# An antibody Fv against a bacterial short-chain dehydrogenase

This site on a bacterial short-chain dehydrogenase mixes nonpolar side chains with charged groups and exposed backbone. A binder has to cover the nonpolar surface while finding partners for the polar atoms it takes out of water. All structures and binding outcomes here are computer predictions, not measurements.

Target sequence: MYEDFGEILINGGNRGLGLGFVKQLLSQAPQKIFATYRSAETAKELLELATNNPRVLIPILADSTCEEDVSNVAKMVSQETNKLDLVINCVGYLHNAEHGPEKSLRQINANQLLESAKMNALPTLLLAKYFQKLLKHDQPSVFSAISA

Starting Fv: VH: QVQLVQSGAEVKKPGASVKVSCKASGYTSRFPLLSWVRQAPGQGIEWMGWINPNVDHKNYAQKVQGRVTMTTDRSTSTAYMDLRSLRSDDTAVYYCAREIQREGPSKNKKVPELVWGQGTTVTVSS VL: DVVMTQSPLSLPVTLGQPASISCRSSQSLLRGNRNNFFNWFQQRPGQSPRRLIYKVSNRASGVPDRFSGSGSGTDFTLKISRVEAEDVGFYYCMQGYGSSDTFGGGTKVEIK

The predicted pose of the binder on its target:
Amino acid sequence: MYEDFGEILINGGNRGLGLGFVKQLLSQAPQKIFATYRSAETAKELLELATNNPRVLIPILADSTCEEDVSNVAKMVSQETNKLDLVINCVGYLHNAEHGPEKSLRQINANQLLESAKMNALPTLLLAKYFQKLLKHDQPSVFSAISA
Amino acid sequence: QVQLVQSGAEVKKPGASVKVSCKASGYTSRFPLLSWVRQAPGQGIEWMGWINPNVDHKNYAQKVQGRVTMTTDRSTSTAYMDLRSLRSDDTAVYYCAREIQREGPSKNKKVPELVWGQGTTVTVSS
Amino acid sequence: DVVMTQSPLSLPVTLGQPASISCRSSQSLLRGNRNNFFNWFQQRPGQSPRRLIYKVSNRASGVPDRFSGSGSGTDFTLKISRVEAEDVGFYYCMQGYGSSDTFGGGTKVEIK
Repeated sequence: MYEDFGEILINGGNRGLGLGFVKQLLSQAPQKIFATYRSAETAKELLELATNNPRVLIPILADSTCEEDVSNVAKMVSQETNKLDLVINCVGYLHNAEHGPEKSLRQINANQLLESAKMNALPTLLLAKYFQKLLKHDQPSVFSAISA
Repeated sequence: QVQLVQSGAEVKKPGASVKVSCKASGYTSRFPLLSWVRQAPGQGIEWMGWINPNVDHKNYAQKVQGRVTMTTDRSTSTAYMDLRSLRSDDTAVYYCAREIQREGPSKNKKVPELVWGQGTTVTVSS
Repeated sequence: DVVMTQSPLSLPVTLGQPASISCRSSQSLLRGNRNNFFNWFQQRPGQSPRRLIYKVSNRASGVPDRFSGSGSGTDFTLKISRVEAEDVGFYYCMQGYGSSDTFGGGTKVEIK
């Protein structure tokens, strides 16, 4: 395992694959894990992990489709570290609860497609924009997006 | 460049409360994880708790749980430790500490350093 | 809770000679294959503590290279290769694993 690994950002760390990454990475003794979440109500397990790992796991409330929120996360991270070794985007949008799964072409409308593109693409683009400086350093670094 | 300046010595009676302040001077935009410890006369260092104001997280040592409150004021860059129901065995020097990033000579461009306040003597006597 | 036990409690030394302080934790501090949460602190007479060593063996900023740390798991050692007069004071190990911190009981280093 990568022994001097490091400084990590997980966008969407409160559930699903993102929370799974947080748990797995905590077991590898990283220096810092920054993990974003959208709401305390959906992040109880992440916040409990942070209480038990206060020097390593730093939860950050942010909407990664909001450019100002992503910019602010980058500023907060920069106060804690001069680099990131790993950025993973786990935020995606496959299903709108108001409209259900898109099962047929007849049910598709432009607003649902635009919202899907926003939720699936924009966080990755904003993370790339605001975190590229932190990822540029003389050691290996990884930017990854989990898409659906 | 970053310094932590604590409030002055205090003399209290048993049953009173004390509020120790810890002000960051120099450049700082946020208070990262801030720890409080104490050291009774002739004794070792005892951890009291930490606060992370960025996410409103705190944790207190079991021996002081229920008697201590740690808070921060970002507008003044000041942290506070409030200890209630004082007893004579709370007589100690109280320290705050925080981690900063300092330029290092090694392959890592920054090295963590733990900056301590100068200490606040609290004497509890009747 | 993790208990940190230091030895010796008092260490009289001769200037220019080496010194060694041990710290044992009641449970392993390994996470993965690293001990990221083990530290040594120095407290000179009348001063606040300062961190000497972090992550077992890394010297903090401004710490002379006569200080070195080693160990893993449950057993850790601080060495001073050549003791100087300014090294008088107390030395504490500390672990920051989990939600609470634990200090060792301290070792008093004094010149003989």

Numbering runs sequentially along each chain. Binder residues are marked HC (heavy chain) or LC (light chain), and unmarked residues belong to the target.

## The rim of the site and CDR-L1

The first variant combines HC Arg30Thr, LC Arg34Tyr and LC Asp101Trp. In the starting design, HC Arg30 rests against Gln79, LC Arg34 grazes Asp4, Phe5 and Ala29, and LC Asp101 forms a salt bridge with Arg55. Predicted affinity goes down, so the starting design remains the incumbent, the best so far. The variant cannot be placed reliably, but the missing salt bridge is a plausible cause.

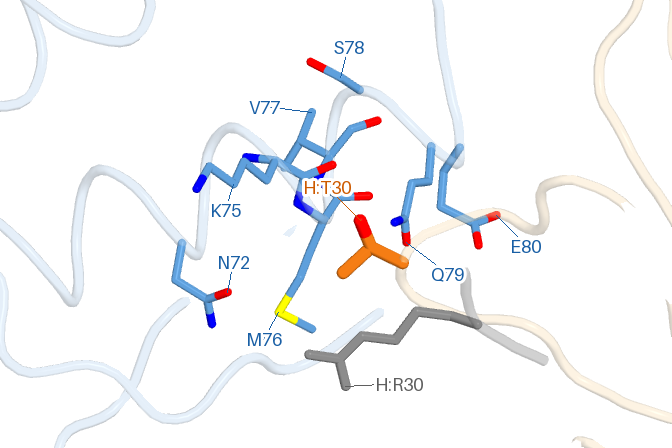
HC Arg30Thr, overlaid on the incumbent's pose near target Met76, Gln79 and Glu80, with the old side chain gray, the new one orange and target residues blue. Dashes in these pictures mark polar contacts in a single prediction; a bond that most other predictions lack is treated as absent in the text.

Next come HC Lys109His, LC Asn33Tyr and LC Arg34Thr. HC Lys109 brushes Asn82, LC Asn33 has no steady partner, and LC Arg34 lies near Asp4. The changes seem to hurt predicted binding badly, and no dependable pose emerges. Such light contacts do not explain the loss, though removing two positive charges may matter.

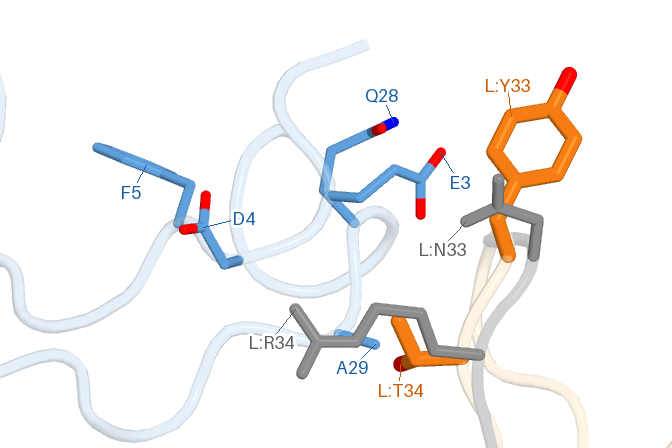
LC Arg34Thr and LC Asn33Tyr, overlaid on the incumbent's pose near target Asp4, Phe5 and Ala29.

HC Asn108Gly removes a side chain that just reaches Gln139. Introduced into the incumbent, it produces essentially no change in modelled binding and is not kept. The glycine skims Asn82, while LC Phe37 and LC Lys55 settle against Gln31. The asparagine probably contributes little.

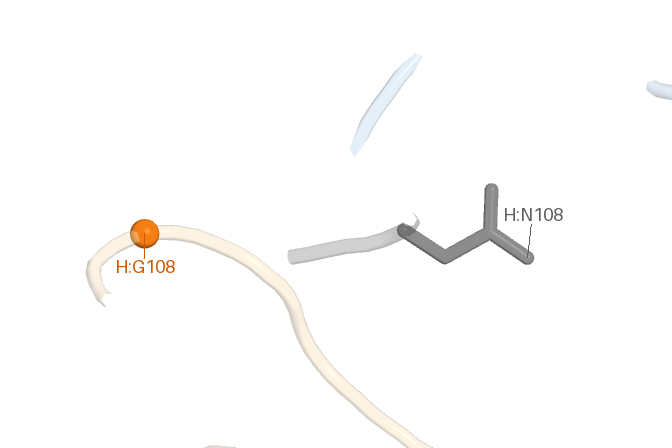
HC Asn108Gly, with the old binder overlaid on the new pose and no target residue close enough to draw.

HC Ser29Thr, HC Val55Ile and LC Phe37His alter, respectively, a faint contact with Gln79 and packing against Pro59 and Val56. Predicted affinity falls, and the pose is uncertain. A polar histidine may cover Val56 less well than phenylalanine, although that substitution is not isolated.

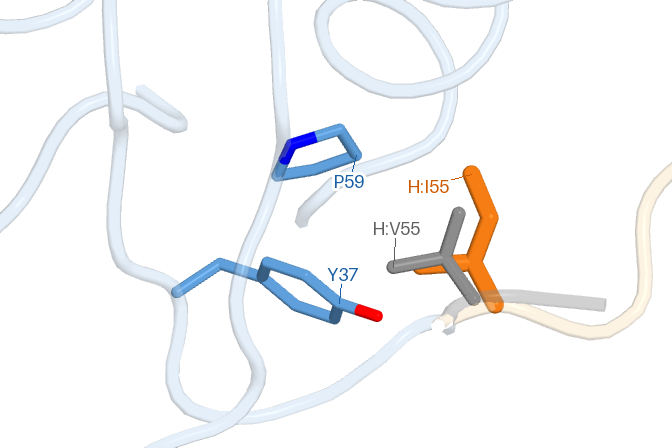
HC Val55Ile, overlaid on the incumbent's pose near target Tyr37 and Pro59.

## CDR-L3 and the heavy-chain loops

HC Gly104Lys and HC Lys107Arg, at positions without steady contacts, accompany LC Ser99Pro, whose serine lies against Asn52 and shares a backbone hydrogen bond with it. The combination seems to help predicted binding and becomes the incumbent. Proline, lacking an amide hydrogen, loses the bond but keeps the packing. The pose shifts: HC His57 leaves Ala50 to contact Leu47 and bond to its backbone, and LC Phe37 meets Arg55. This reseating may underlie the gain, which no single substitution can claim.

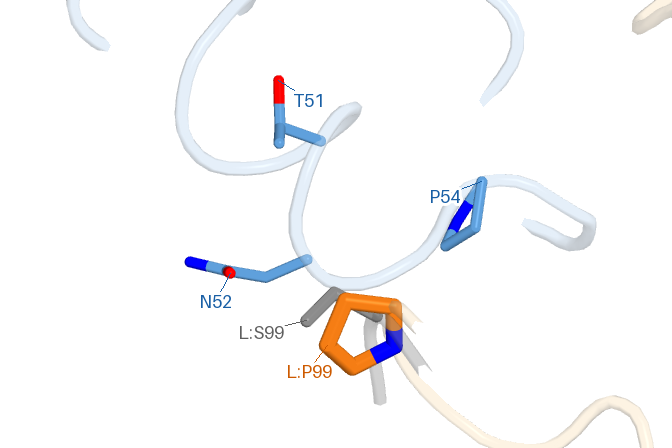
LC Ser99Pro beside target Thr51, Asn52 and Pro54.

HC Tyr27Phe takes the hydroxyl off a ring that leans on Gln79. It produces no net change in computed binding and is set aside. Phenylalanine holds no steady contact, suggesting that this interaction is dispensable.

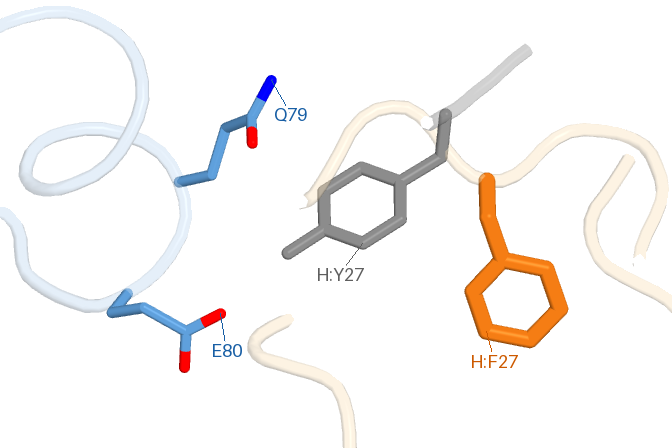
HC Tyr27Phe near target Gln79 and Glu80.

Another variant joins HC Val55Tyr, LC Gly96His and LC Asp101Arg. The valine sits against Tyr37, Leu47 and Pro59, while the glycine's backbone and the aspartate's carboxylate both hold Arg55. Predicted affinity drops sharply, leaving no trustworthy pose. Repulsion between the new arginine and Arg55 is a likely contributor, and the two added rings may crowd the interface.

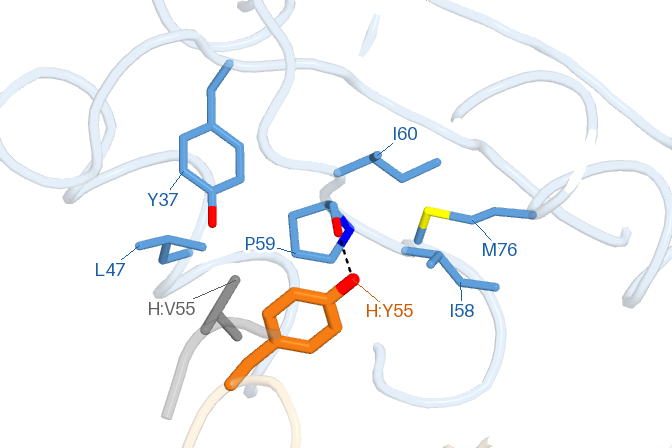
HC Val55Tyr among target Tyr37, Leu47, Pro59 and Ile60.

HC Trp50Tyr, LC Asn36Arg and LC Gly98Phe follow. The tryptophan covers Thr51 and Pro54, the asparagine grazes Ala29, Pro30 and Gln31, and the glycine brushes Asn52 and Pro54. These changes seem to hurt modelled binding severely. The new contacts are unresolved, but a smaller ring over Pro54 and new bulk beside it could both spoil the fit.

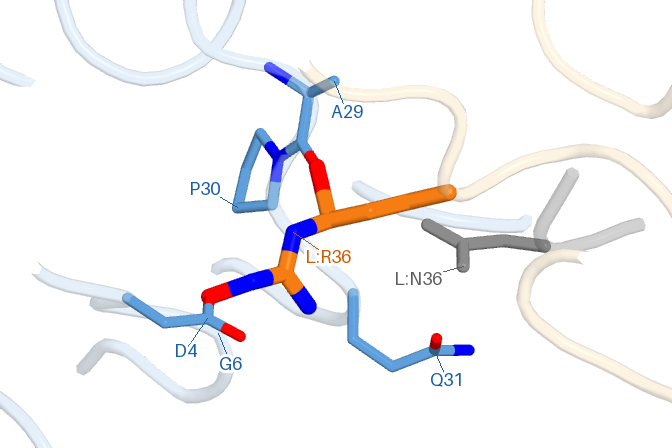
LC Asn36Arg near target Asp4, Ala29, Pro30 and Gln31.

## The target strand from Leu57 to Leu61

HC Asn52Arg lengthens a residue that scarcely reaches Pro59. Introduced into the incumbent, it produces a large gain in predicted binding and is carried forward. The arginine lies along Pro59 and hydrogen-bonds to the backbone of Pro54 and Leu57. Elsewhere, HC His57 regains Ala50, HC Lys110 contacts Glu80 and bonds to Asn82, and HC Val55 releases Pro59. The gain belongs to this one substitution, probably because arginine's length and multiple donors let it bridge carbonyls beyond asparagine's reach.

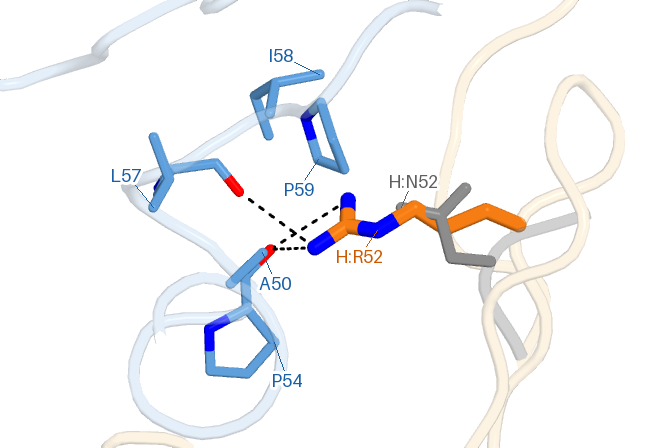
HC Asn52Arg beside target Pro54, Leu57, Ile58 and Pro59.

HC Phe31Leu, HC Pro32Gly and HC Asn108Leu arrive together. The phenylalanine presses on Ile58 and Glu80, the proline grazes both, and the asparagine now bonds through its backbone to Asn82. Predicted affinity goes up, and all three are kept. HC Leu31 retains the ring's partners and adds Phe34, Ile60 and Met76, whereas HC Gly32 only skims Glu80 and HC Leu108 only skims Asn82.

Hydrogen bonds appear from the HC Arg30 backbone to Gln79 and from HC Asn54 to the Pro59 backbone, and HC His57 reaches Thr51. HC Leu33 loses Pro54, and LC Lys55 loses its bond to Gln31. Leucine at HC position 31 plausibly fits the nonpolar patch better, perhaps helped by its flexible neighbour, but the contributions cannot be separated.

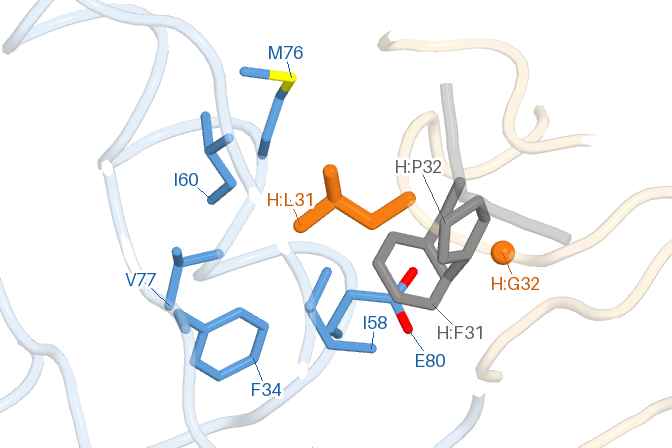
HC Phe31Leu and HC Pro32Gly facing target Phe34, Ile58, Ile60, Met76 and Glu80.

## The target helix at Thr51 and the Arg55 loop

The next variant carries HC Val55Ile, HC His57Leu and LC Pro99Gly. The valine now touches Ile60 and Leu61, and the proline touches Thr51 and Asn52. The histidine covers Leu47, Ala50 and Thr51, bonding to Thr51 and the Leu47 backbone. The changes seem to do nothing overall to predicted binding, so the incumbent stays.

HC Ile55 meets Pro59, HC Leu57 keeps Ala50, LC Gly99 restores the backbone bond to Asn52, and HC Leu33 recovers Pro54. HC Arg52 loses its Leu57 bond and Pro59 packing, and HC Asn54 its Pro59 bond. Gains and losses may cancel.

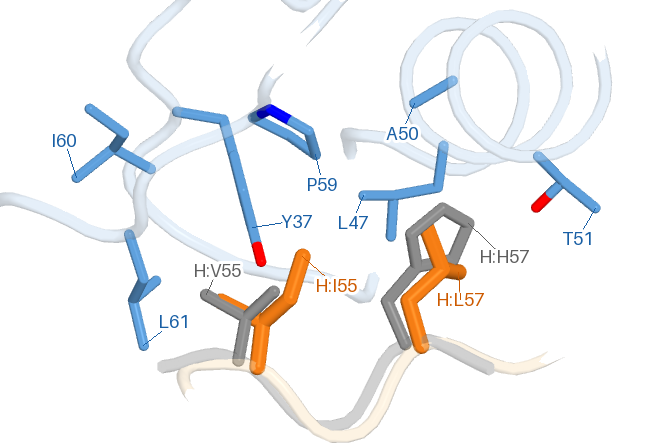
HC His57Leu and HC Val55Ile near target Leu47, Ala50, Thr51, Pro59 and Ile60.

HC Glu99Ile, LC Gly96Gln and LC Gly98Ser lie along the target loop. The glutamate forms a salt bridge with Arg55, the LC Gly96 backbone bonds to that same arginine, and LC Gly98 grazes Thr51, Asn52 and Pro54. Together they produce a large loss in computed binding, with no reliable pose. Disturbing the partners of Arg55 is the likeliest explanation, consistent with both variants that replace LC Asp101.

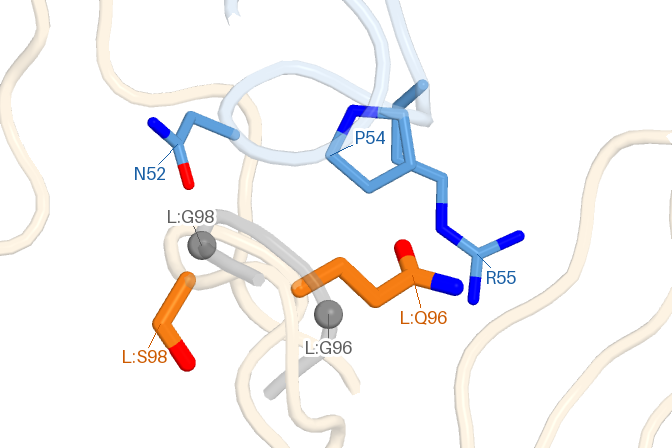
LC Gly96Gln and LC Gly98Ser beside target Asn52, Pro54 and Arg55.

LC Gly98Ala adds a methyl group to the glycine bordering Thr51, Asn52 and Pro54. Predicted affinity stays about the same, and glycine is retained. Alanine just reaches Pro54, which HC Leu33 again contacts. There appears to be room for a small side chain, but little reward.

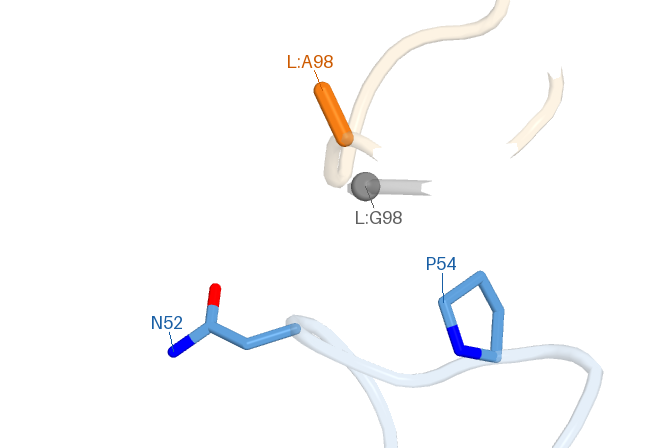
LC Gly98Ala near target Asn52 and Pro54.

HC His57Leu, on its own, replaces the ring that covers Ala50 and bonds to Leu47 and Thr51. It seems to make no difference to modelled binding and is not adopted. Leucine rests on Leu47, while HC Leu33 gains Pro54, HC Arg52 gains Ile58, and HC Val55 trades Leu61 for Tyr37. HC Arg52 loses its Leu57 bond, and LC Pro99 leaves Thr51. New packing may offset the lost hydrogen bonds.

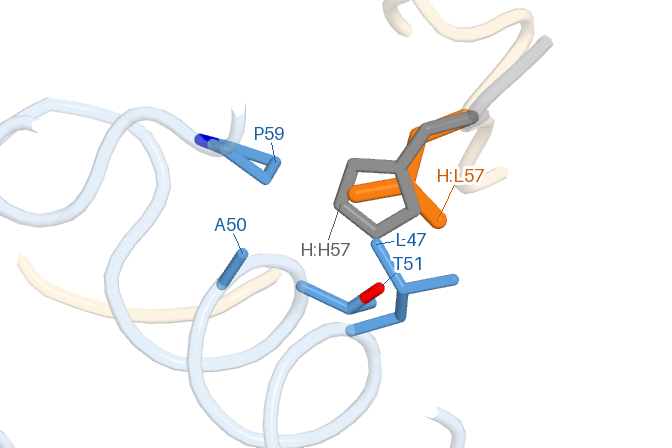
HC His57Leu against target Leu47, Ala50, Thr51 and Pro59.

HC His57Leu, at the same helix contact, is then combined with HC Pro105Gly, which has no steady partner, and LC Pro99Gly, where proline touches Thr51 and Asn52. The set produces no net change in predicted binding, and the incumbent stands. HC Leu57 meets Ala50, HC Gly105 stays free, and LC Gly99 bonds to the Asn52 backbone. The surrounding heavy-chain contacts rearrange as with the leucine alone, and HC Lys110 also loses Glu80. Proline at LC position 99 therefore looks replaceable in this setting.

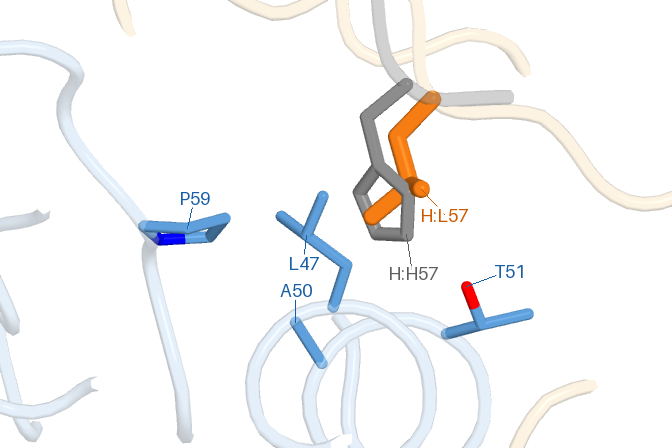
HC His57Leu in the combined variant, near target Leu47, Ala50, Thr51 and Pro59.

## The interface as a whole

The best design is predicted to bind far better than the start, with a confidently modelled interface. It carries HC Phe31Leu, HC Pro32Gly, HC Asn52Arg, HC Gly104Lys, HC Lys107Arg, HC Asn108Leu and LC Ser99Pro.

Final Fv: VH: QVQLVQSGAEVKKPGASVKVSCKASGYTSRLGLLSWVRQAPGQGIEWMGWIRPNVDHKNYAQKVQGRVTMTTDRSTSTAYMDLRSLRSDDTAVYYCAREIQREKPSRLKKVPELVWGQGTTVTVSS VL: DVVMTQSPLSLPVTLGQPASISCRSSQSLLRGNRNNFFNWFQQRPGQSPRRLIYKVSNRASGVPDRFSGSGSGTDFTLKISRVEAEDVGFYYCMQGYGPSDTFGGGTKVEIK

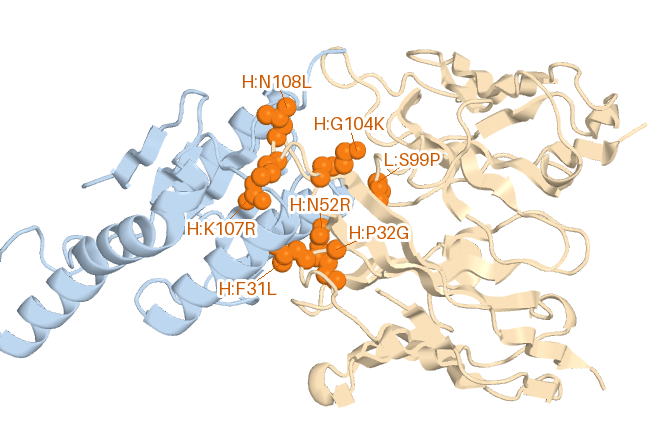
The final complex, with the target pale blue, the binder pale orange and side chains that differ from the start as orange spheres.

The predictions most clearly favor a long hydrogen-bond donor, HC Arg52, reaching the backbone of Pro54 and Leu57. On evidence from grouped substitutions, they also favor surrounding Arg55 with the acidic HC Glu99 and LC Asp101 and the backbone of LC Gly96. The same kind of evidence supports an aliphatic HC Leu31 against Phe34, Ile58, Ile60 and Met76, with aromatic cover from HC Trp50 over Pro54 and LC Phe37 over Val56.

HC positions 27, 57 and 108 and LC position 99 appear to offer some latitude. The predictions argue against removing or reversing the negative charge around Arg55 and, more tentatively, against replacing LC Arg34 or adding bulk at LC positions 96 and 98 or HC position 55.